# Sequence changes in a minibinder against a DUF721 domain-containing protein

The target is a DUF721 domain-containing protein from an Actinomycetota bacterium.

Target sequence: MKRVVTDFGDNGAMYAIHERWDEAVGSAISQHCRPRRLSKGELLVEVDHPGWATEVQYLEQDLLAKLVQLHPELDLRGIKVQVKRS

Starting binder sequence: NMVVNPDEFDPYWFIVQVLKRIDRASTEELERLARDTKEVIPAIKRYFPEFLSDFQRLYEEILRRLRELN

Computed backbone of the complex, before any changes:
């Protein structure tokens, strides 16, 4: 089972991040923020409201530290925040 | 009659949620997961073609588990 997530080729890192997303960011943030894209260690996250973008940006270093702790093999280096277009 | 809104559908989330369930799923739940996965594949082909192989592999894995239970 666990191996299946990493066996999905180029998408494996994103599946791993999604699998533990609530643990990484907490239930409040996870209801308003989702991981969208990973490129060269930069995780793009999408939030549903500008207020949540501000919150994630203020917590960025804490969230990144937790993500690195949970996923040390992914070499995560930063978080970028984007507001979902409606 | 499965409708996927590409602006709201998350292929990563769909796959992860199915993967979390298949280890403990009953036969009835596996049948439902297989049906749900198969029914979204046309929309994956249309809107998220880069995920198509992952959805097909997921569908095949669910079917494999159903065969193991039968």
């Amino acid at each position: 089972m666990k191996r299946v997530v990493t066996d999905f080729g180029d998408n494996g890192a994103m599946y791993a991040i999604h699998e533990r997303w609530d643990e990484a960011v907490g239930s409040a943030i996870s209801q308003h923020c989702r991981p969208r894209r990973l490129s060269k260690g930069e995780l793009l996250v999408e939030v549903d409201h500008p207020g949540w973008a501000t919150e994630v940006q203020y917590l960025e270093q804490d969230l990144l530290a937790k993500l690195v702790q949970l996923h040390p093999e992914l070499d995560l280096r930063g978080i970028k925040v984007q507001v979902k277009r409606s | 009659n499965m409708v996927v809104n590409p602006d709201e559908f998350d292929p990563y989330w769909f796959i992860v949620q199915v993967l979390k369930r298949i280890d403990r799923a009953s036969t009835e739940e596996l049948e439902r997961l297989a049906r749900d996965t198969k029914e979204v594949i046309p929309a994956i082909k249309r809107y998220f073609p880069e995920f198509l192989s992952d959805f097909q592999r997921l569908y095949e894995e669910i079917l494999r588990r159903l065969r193991e239970l039968n």

All complexes described here are computer models, and the binding outcomes drawn from them are predictions, not measurements.

## Round 1: D54E

The D54E variant, modelled with the target, is seemingly a weaker binder than the starting design, which serves as the reference until a variant surpasses it. In binder helix 3, D54 rests against target F8 and Y15 and hydrogen-bonds to target N11 and Y15. With glutamate, the binder cannot be placed reliably. The charge is unchanged, so the extra methylene probably spoils the hydrogen-bond geometry.

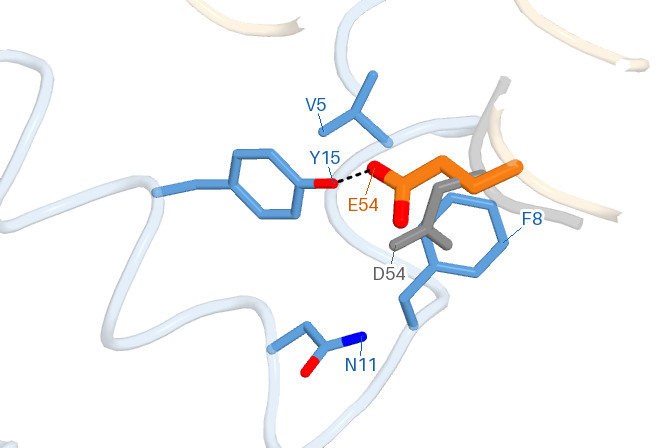
D54E, with the old side chain in gray, the new one in orange, and target V5, F8, N11 and Y15 in blue. Dashes in these pictures mark polar contacts in a single prediction; the description keeps to bonds found in a majority of the models.

## Round 2: R57I

In terms of predicted binding, R57I leaves the binder on par with the reference and is not kept. In helix 3, R57 hydrogen-bonds to the backbone of target D7 and lies against target F8. Isoleucine loses the bond but touches both residues, which may compensate.

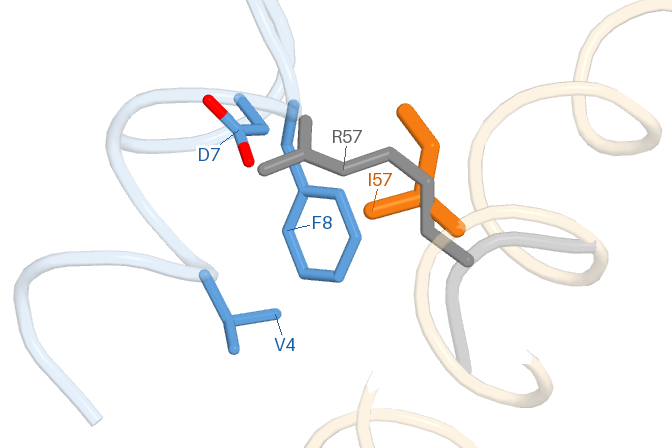
R57I beside target V4, D7 and F8.

## Round 3: E8D+I15L

Predicted affinity after E8D+I15L stands below that of the reference. Binder loop residue E8 only grazes target R34 and K84, whereas I15 in helix 1 sits against target F8 and Y15. Both changes are conservative, yet the variant yields no dependable complex, and their effects cannot be separated here.

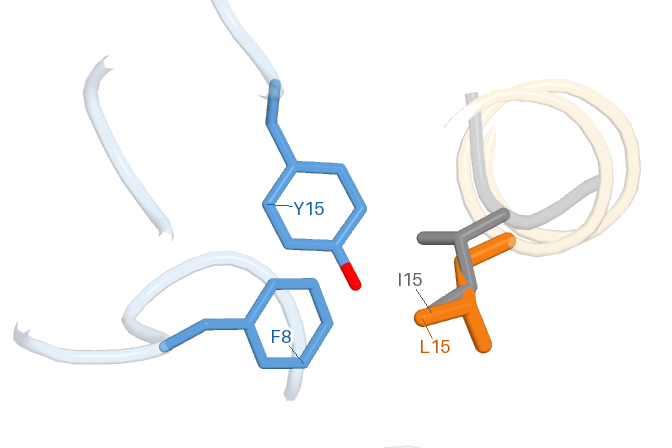
I15L beside target F8 and Y15.

## Round 4: D7E

D7E is worth a look because it lengthens a side chain without moving predicted binding. Either acid at this binder loop position merely brushes target K84, so there seems little to gain or lose. The reference retains D7.

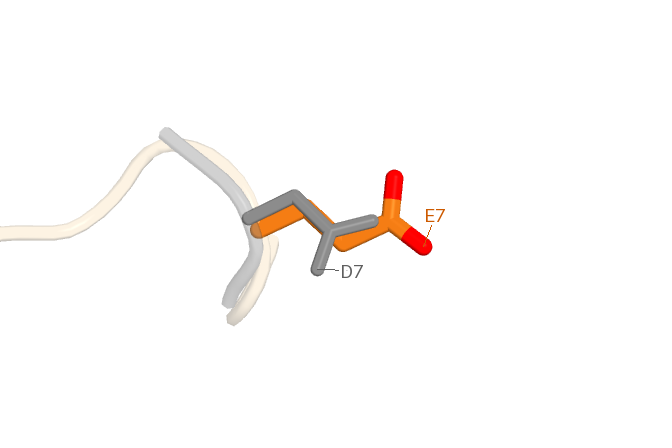
D7E, with no target residue near enough to be drawn.

## Round 5: I15W

Modelled in complex with the target, the I15W variant appears to bind more weakly than the reference. I15 fits against target F8 and Y15, and with tryptophan no convincing binding mode emerges. The indole is plausibly too large for the space beside these rings.

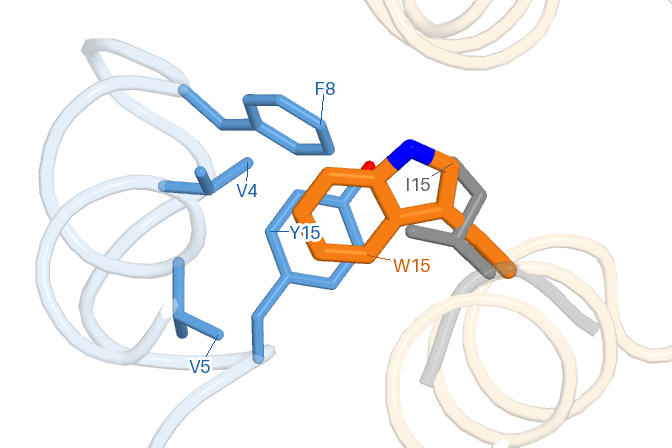
The I15W variant laid onto the earlier design's pose, with target V4, V5, F8 and Y15.

## Round 6: F51V

For binding the target, F51V is predicted to make the binder superior, and the variant becomes the reference. Both side chains at this loop position make only marginal contact with target N11 and Y15, and the differences lie elsewhere. The backbones of binder D7 and F9 gain hydrogen bonds to target R34 and R36, respectively, and binder D10 gains one to target H18.

Meanwhile, binder V16, K20 and R57 lose their respective packing against target H18, E19 and F8. Removing the bulky ring may let the binder settle differently, trading this packing for a better-anchored N-terminal loop.

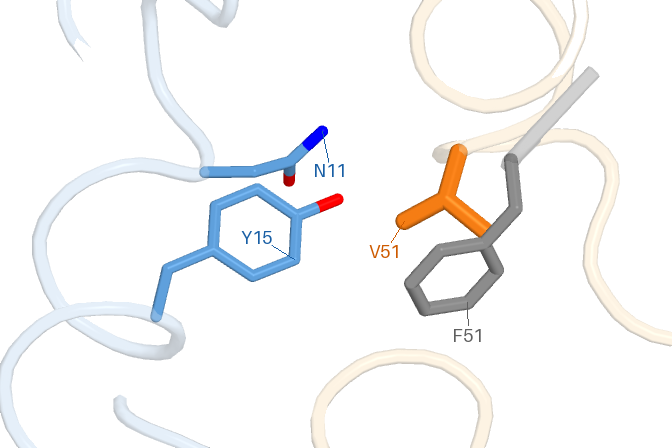
F51V beside target N11 and Y15.

## Round 7: D10E

Computed affinity after D10E stands far below that of the reference. Binder loop residue D10 touches and hydrogen-bonds to target H18, whereas glutamate forms a salt bridge with target R34. Binder D7 and E8 lose their backbone bonds to R34, and E8 loses its salt bridge with target K84, although the D7 backbone gains a bond to K84. The longer acid apparently wins its ion pair by pulling the loop out of position.

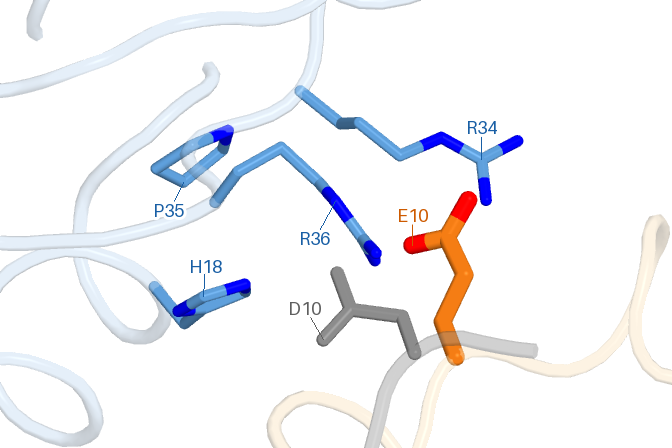
D10E among target H18, R34, P35 and R36.

## Round 8: E50D

E50D is notable for leaving predicted binding about where it is, and is not adopted. This binder loop residue hydrogen-bonds to target N11 through its backbone before and after, which probably explains why shortening the side chain matters little.

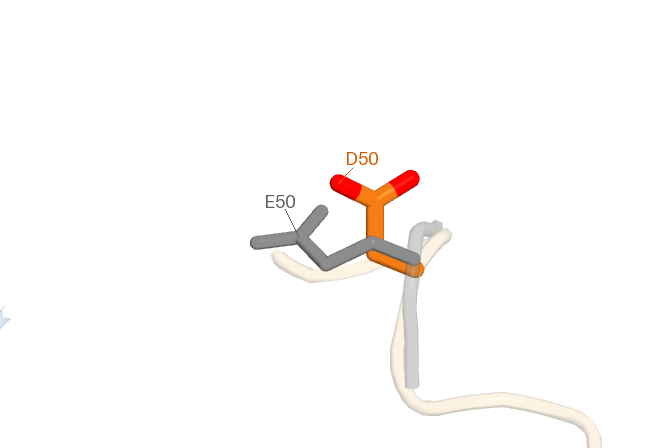
E50D, with no target residue within drawing range.

## Round 9: D7Y+D54E

The modelled D7Y+D54E variant is seemingly a far weaker binder than the reference. Beforehand, the binder D7 backbone bonds to target R34, and D54 engages target F8, N11 and Y15. Afterwards, the binder's placement is uncertain. D54E is unfavorable alone in round 1 and likely contributes, while the effect of D7Y is unresolved.

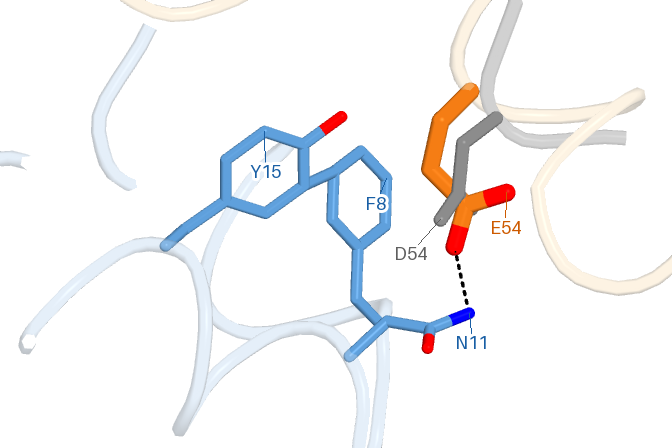
D54E beside target F8, N11 and Y15.

## Round 10: Y12R

In terms of expected binding, Y12R makes the binder far inferior to the reference. Y12 in helix 1 lies across target N11, M14, Y15 and H18, and the arginine variant has no reliable docked arrangement. A flexible, charged chain presumably cannot replace a broad aromatic face on this target helix, and nearby target R36 may repel it.

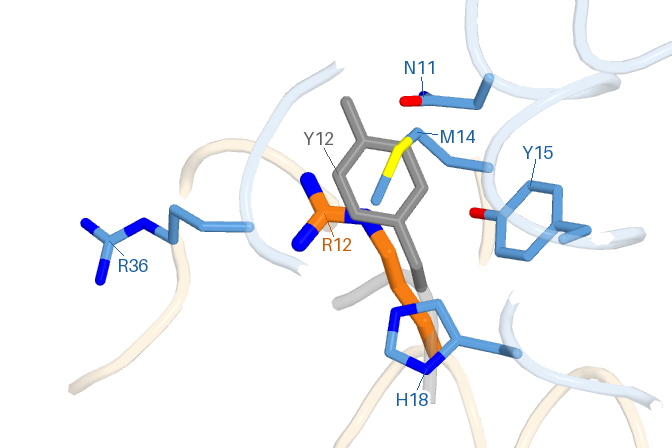
Y12R among target N11, M14, Y15, H18 and R36.

## Round 11: D54Q

Predicted affinity after D54Q falls far below that of the reference. The hydrogen bonds from D54 to target N11 and Y15 give way to a complex too uncertain to interpret. Glutamine is longer, like glutamate, and also lacks the charge. Together, the two changes suggest that the site needs the short reach of aspartate.

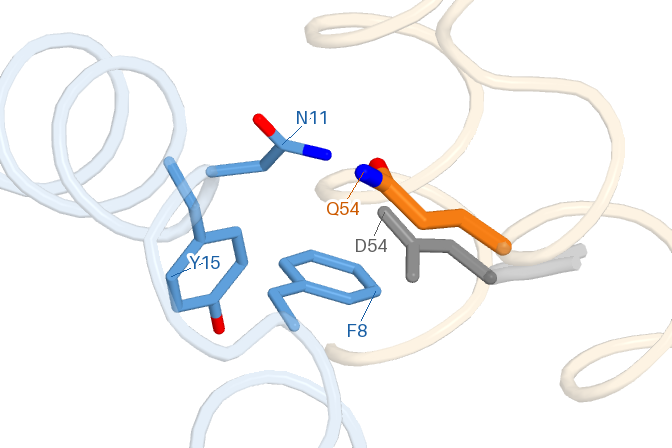
D54Q beside target F8, N11 and Y15.

## Round 12: F9M+V51I

F9M+V51I merits attention because it impairs predicted binding despite adding a local contact. Binder M9 keeps the backbone bond to target R36 and adds one to R34, while I51, like valine, only skims target N11 and Y15. However, the backbone bonds from binder E8 to target R34 and from binder E50 to target N11 disappear. These losses may outweigh the gain, though neither change can be singled out.

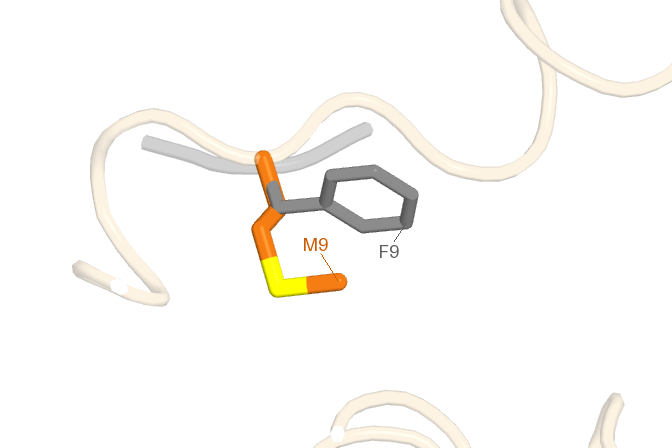
F9M, with no target residue close enough to appear.

## Round 13: E50N

The E50N variant, modelled with the target, is seemingly a stronger binder and becomes the reference, with F51V retained. The backbone bond to target N11 persists, so the contacts do not explain the gain. Since aspartate makes little difference here, removing the charge or introducing an amide may be what matters.

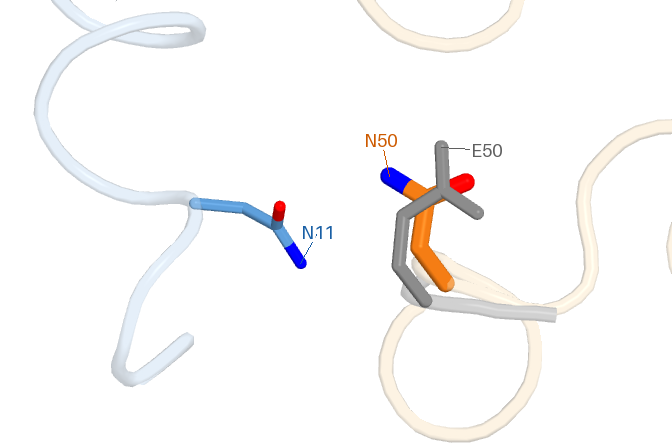
E50N beside target N11.

## Round 14: Y12V+L19M

As a partner for the target, Y12V+L19M is predicted to be far inferior to the reference. In helix 1, Y12 covers target N11, M14, Y15 and H18, and L19 meets target F8. The variant cannot be docked with confidence. Loss of the tyrosine ring is a likely cause, consistent with round 10, but L19M may contribute.

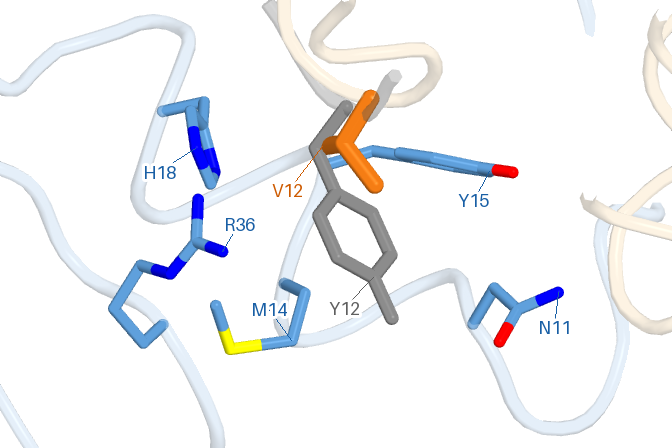
Y12V among target N11, M14, Y15, H18 and R36.

## Round 15: E8D+I15V

Computed affinity after E8D+I15V stands above that of the reference, and both changes are carried forward. Binder D8 preserves the backbone bond to target R34 and the salt bridge with target K84. V15 contacts both target F8 and Y15, whereas I15 in the outgoing reference meets only Y15.

Given the poorer predictions for variants carrying leucine or tryptophan, a small β-branched residue may fit these rings best. Round 3 also includes E8D, but in a different background, so neither change is isolated.

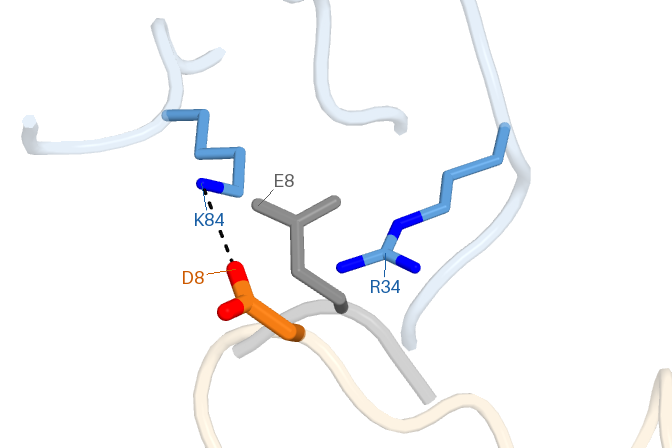
E8D beside target R34 and K84.

## Round 16: I22L+V51Y

I22L+V51Y is instructive because it severely impairs predicted binding. In helix 1, L22 loses the hold that I22 has on target V4, and Y51 only grazes target N11 and Y15, whereas V51 sits against N11. Binder R57 regains contact with target F8, but backbone bonds vanish from binder P6 and F9 to target R36 and from binder D8 to target R34. This partly reverses round 6, suggesting that a ring at position 51 unsettles the N-terminal loop, although I22L may share responsibility.

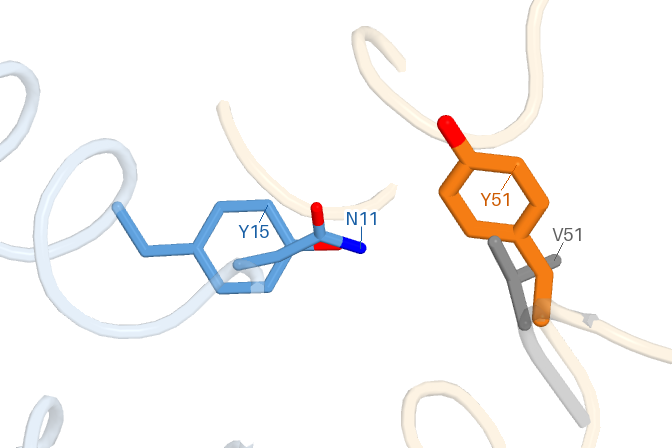
V51Y beside target N11 and Y15, with the old binder laid onto the new pose.

## Round 17: D8S+D23S

In the modelled complex, the D8S+D23S variant appears to be a weaker binder than the reference. Binder S8 retains the backbone bond to target R34 but, being neutral, cannot form the salt bridge with target K84. Binder loop residue 23 also loses its steady contact with target M1. Either loss could account for the decline.

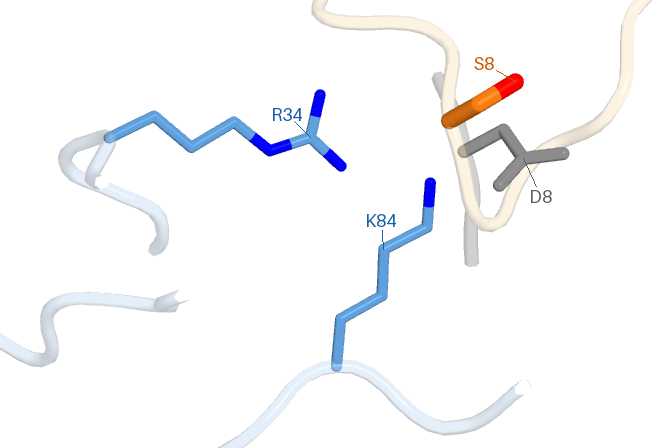
D8S beside target R34 and K84.

## Round 18: D7E+F9D

In terms of predicted binding, D7E+F9D makes the binder inferior to the reference. The two loop positions keep their backbone bonds to target R34 and R36, so the contacts offer no explanation. D7E alone has little effect in the starting design, which points tentatively to F9D. The phenyl ring may help to shape the loop.

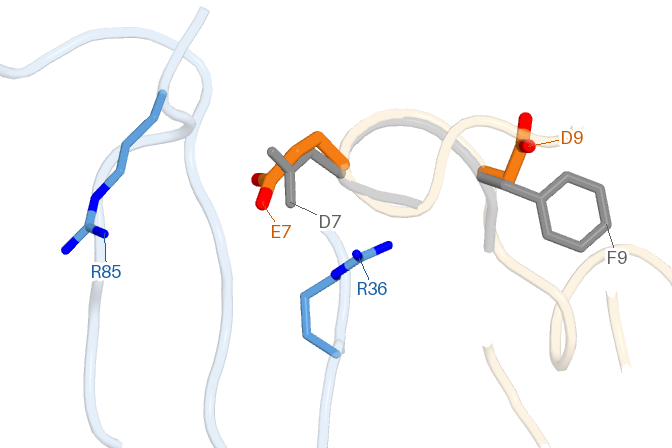
D7E+F9D beside target R36 and R85.

## Final design and target preferences

The best design is the round 15 variant, E8D+I15V+E50N+F51V relative to the start. It is predicted to bind far better than the starting design, through a confidently modelled interface.

Final binder sequence: NMVVNPDDFDPYWFVVQVLKRIDRASTEELERLARDTKEVIPAIKRYFPNVLSDFQRLYEEILRRLRELN

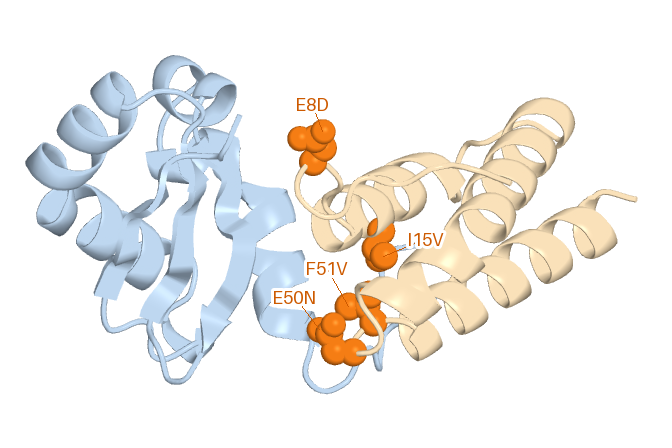
The final complex, with the target in pale blue, the binder in pale orange, and side chains that differ from the start as orange spheres.

The predictions favor a close fit around target F8, N11, Y15 and H18. On the binder, this means an aromatic Y12, a short acidic D54 and, apparently, a compact valine at position 15. Binder V16, L19 and I22 extend the nonpolar surface from target Y15 to V4. Beside target N11, the models prefer a small V51 and a neutral N50, which makes an additional hydrogen bond to N11 in the final complex.

The predictions also favor backbone hydrogen bonds from binder residues 6 to 9 to target R34 and R36, supported by binder D10 at target H18 and probably by an acid at position 8 facing target K84. They disfavor longer side chains at binder positions 10 and 54, bulky rings at 15 and 51, and removal of the ring at 12.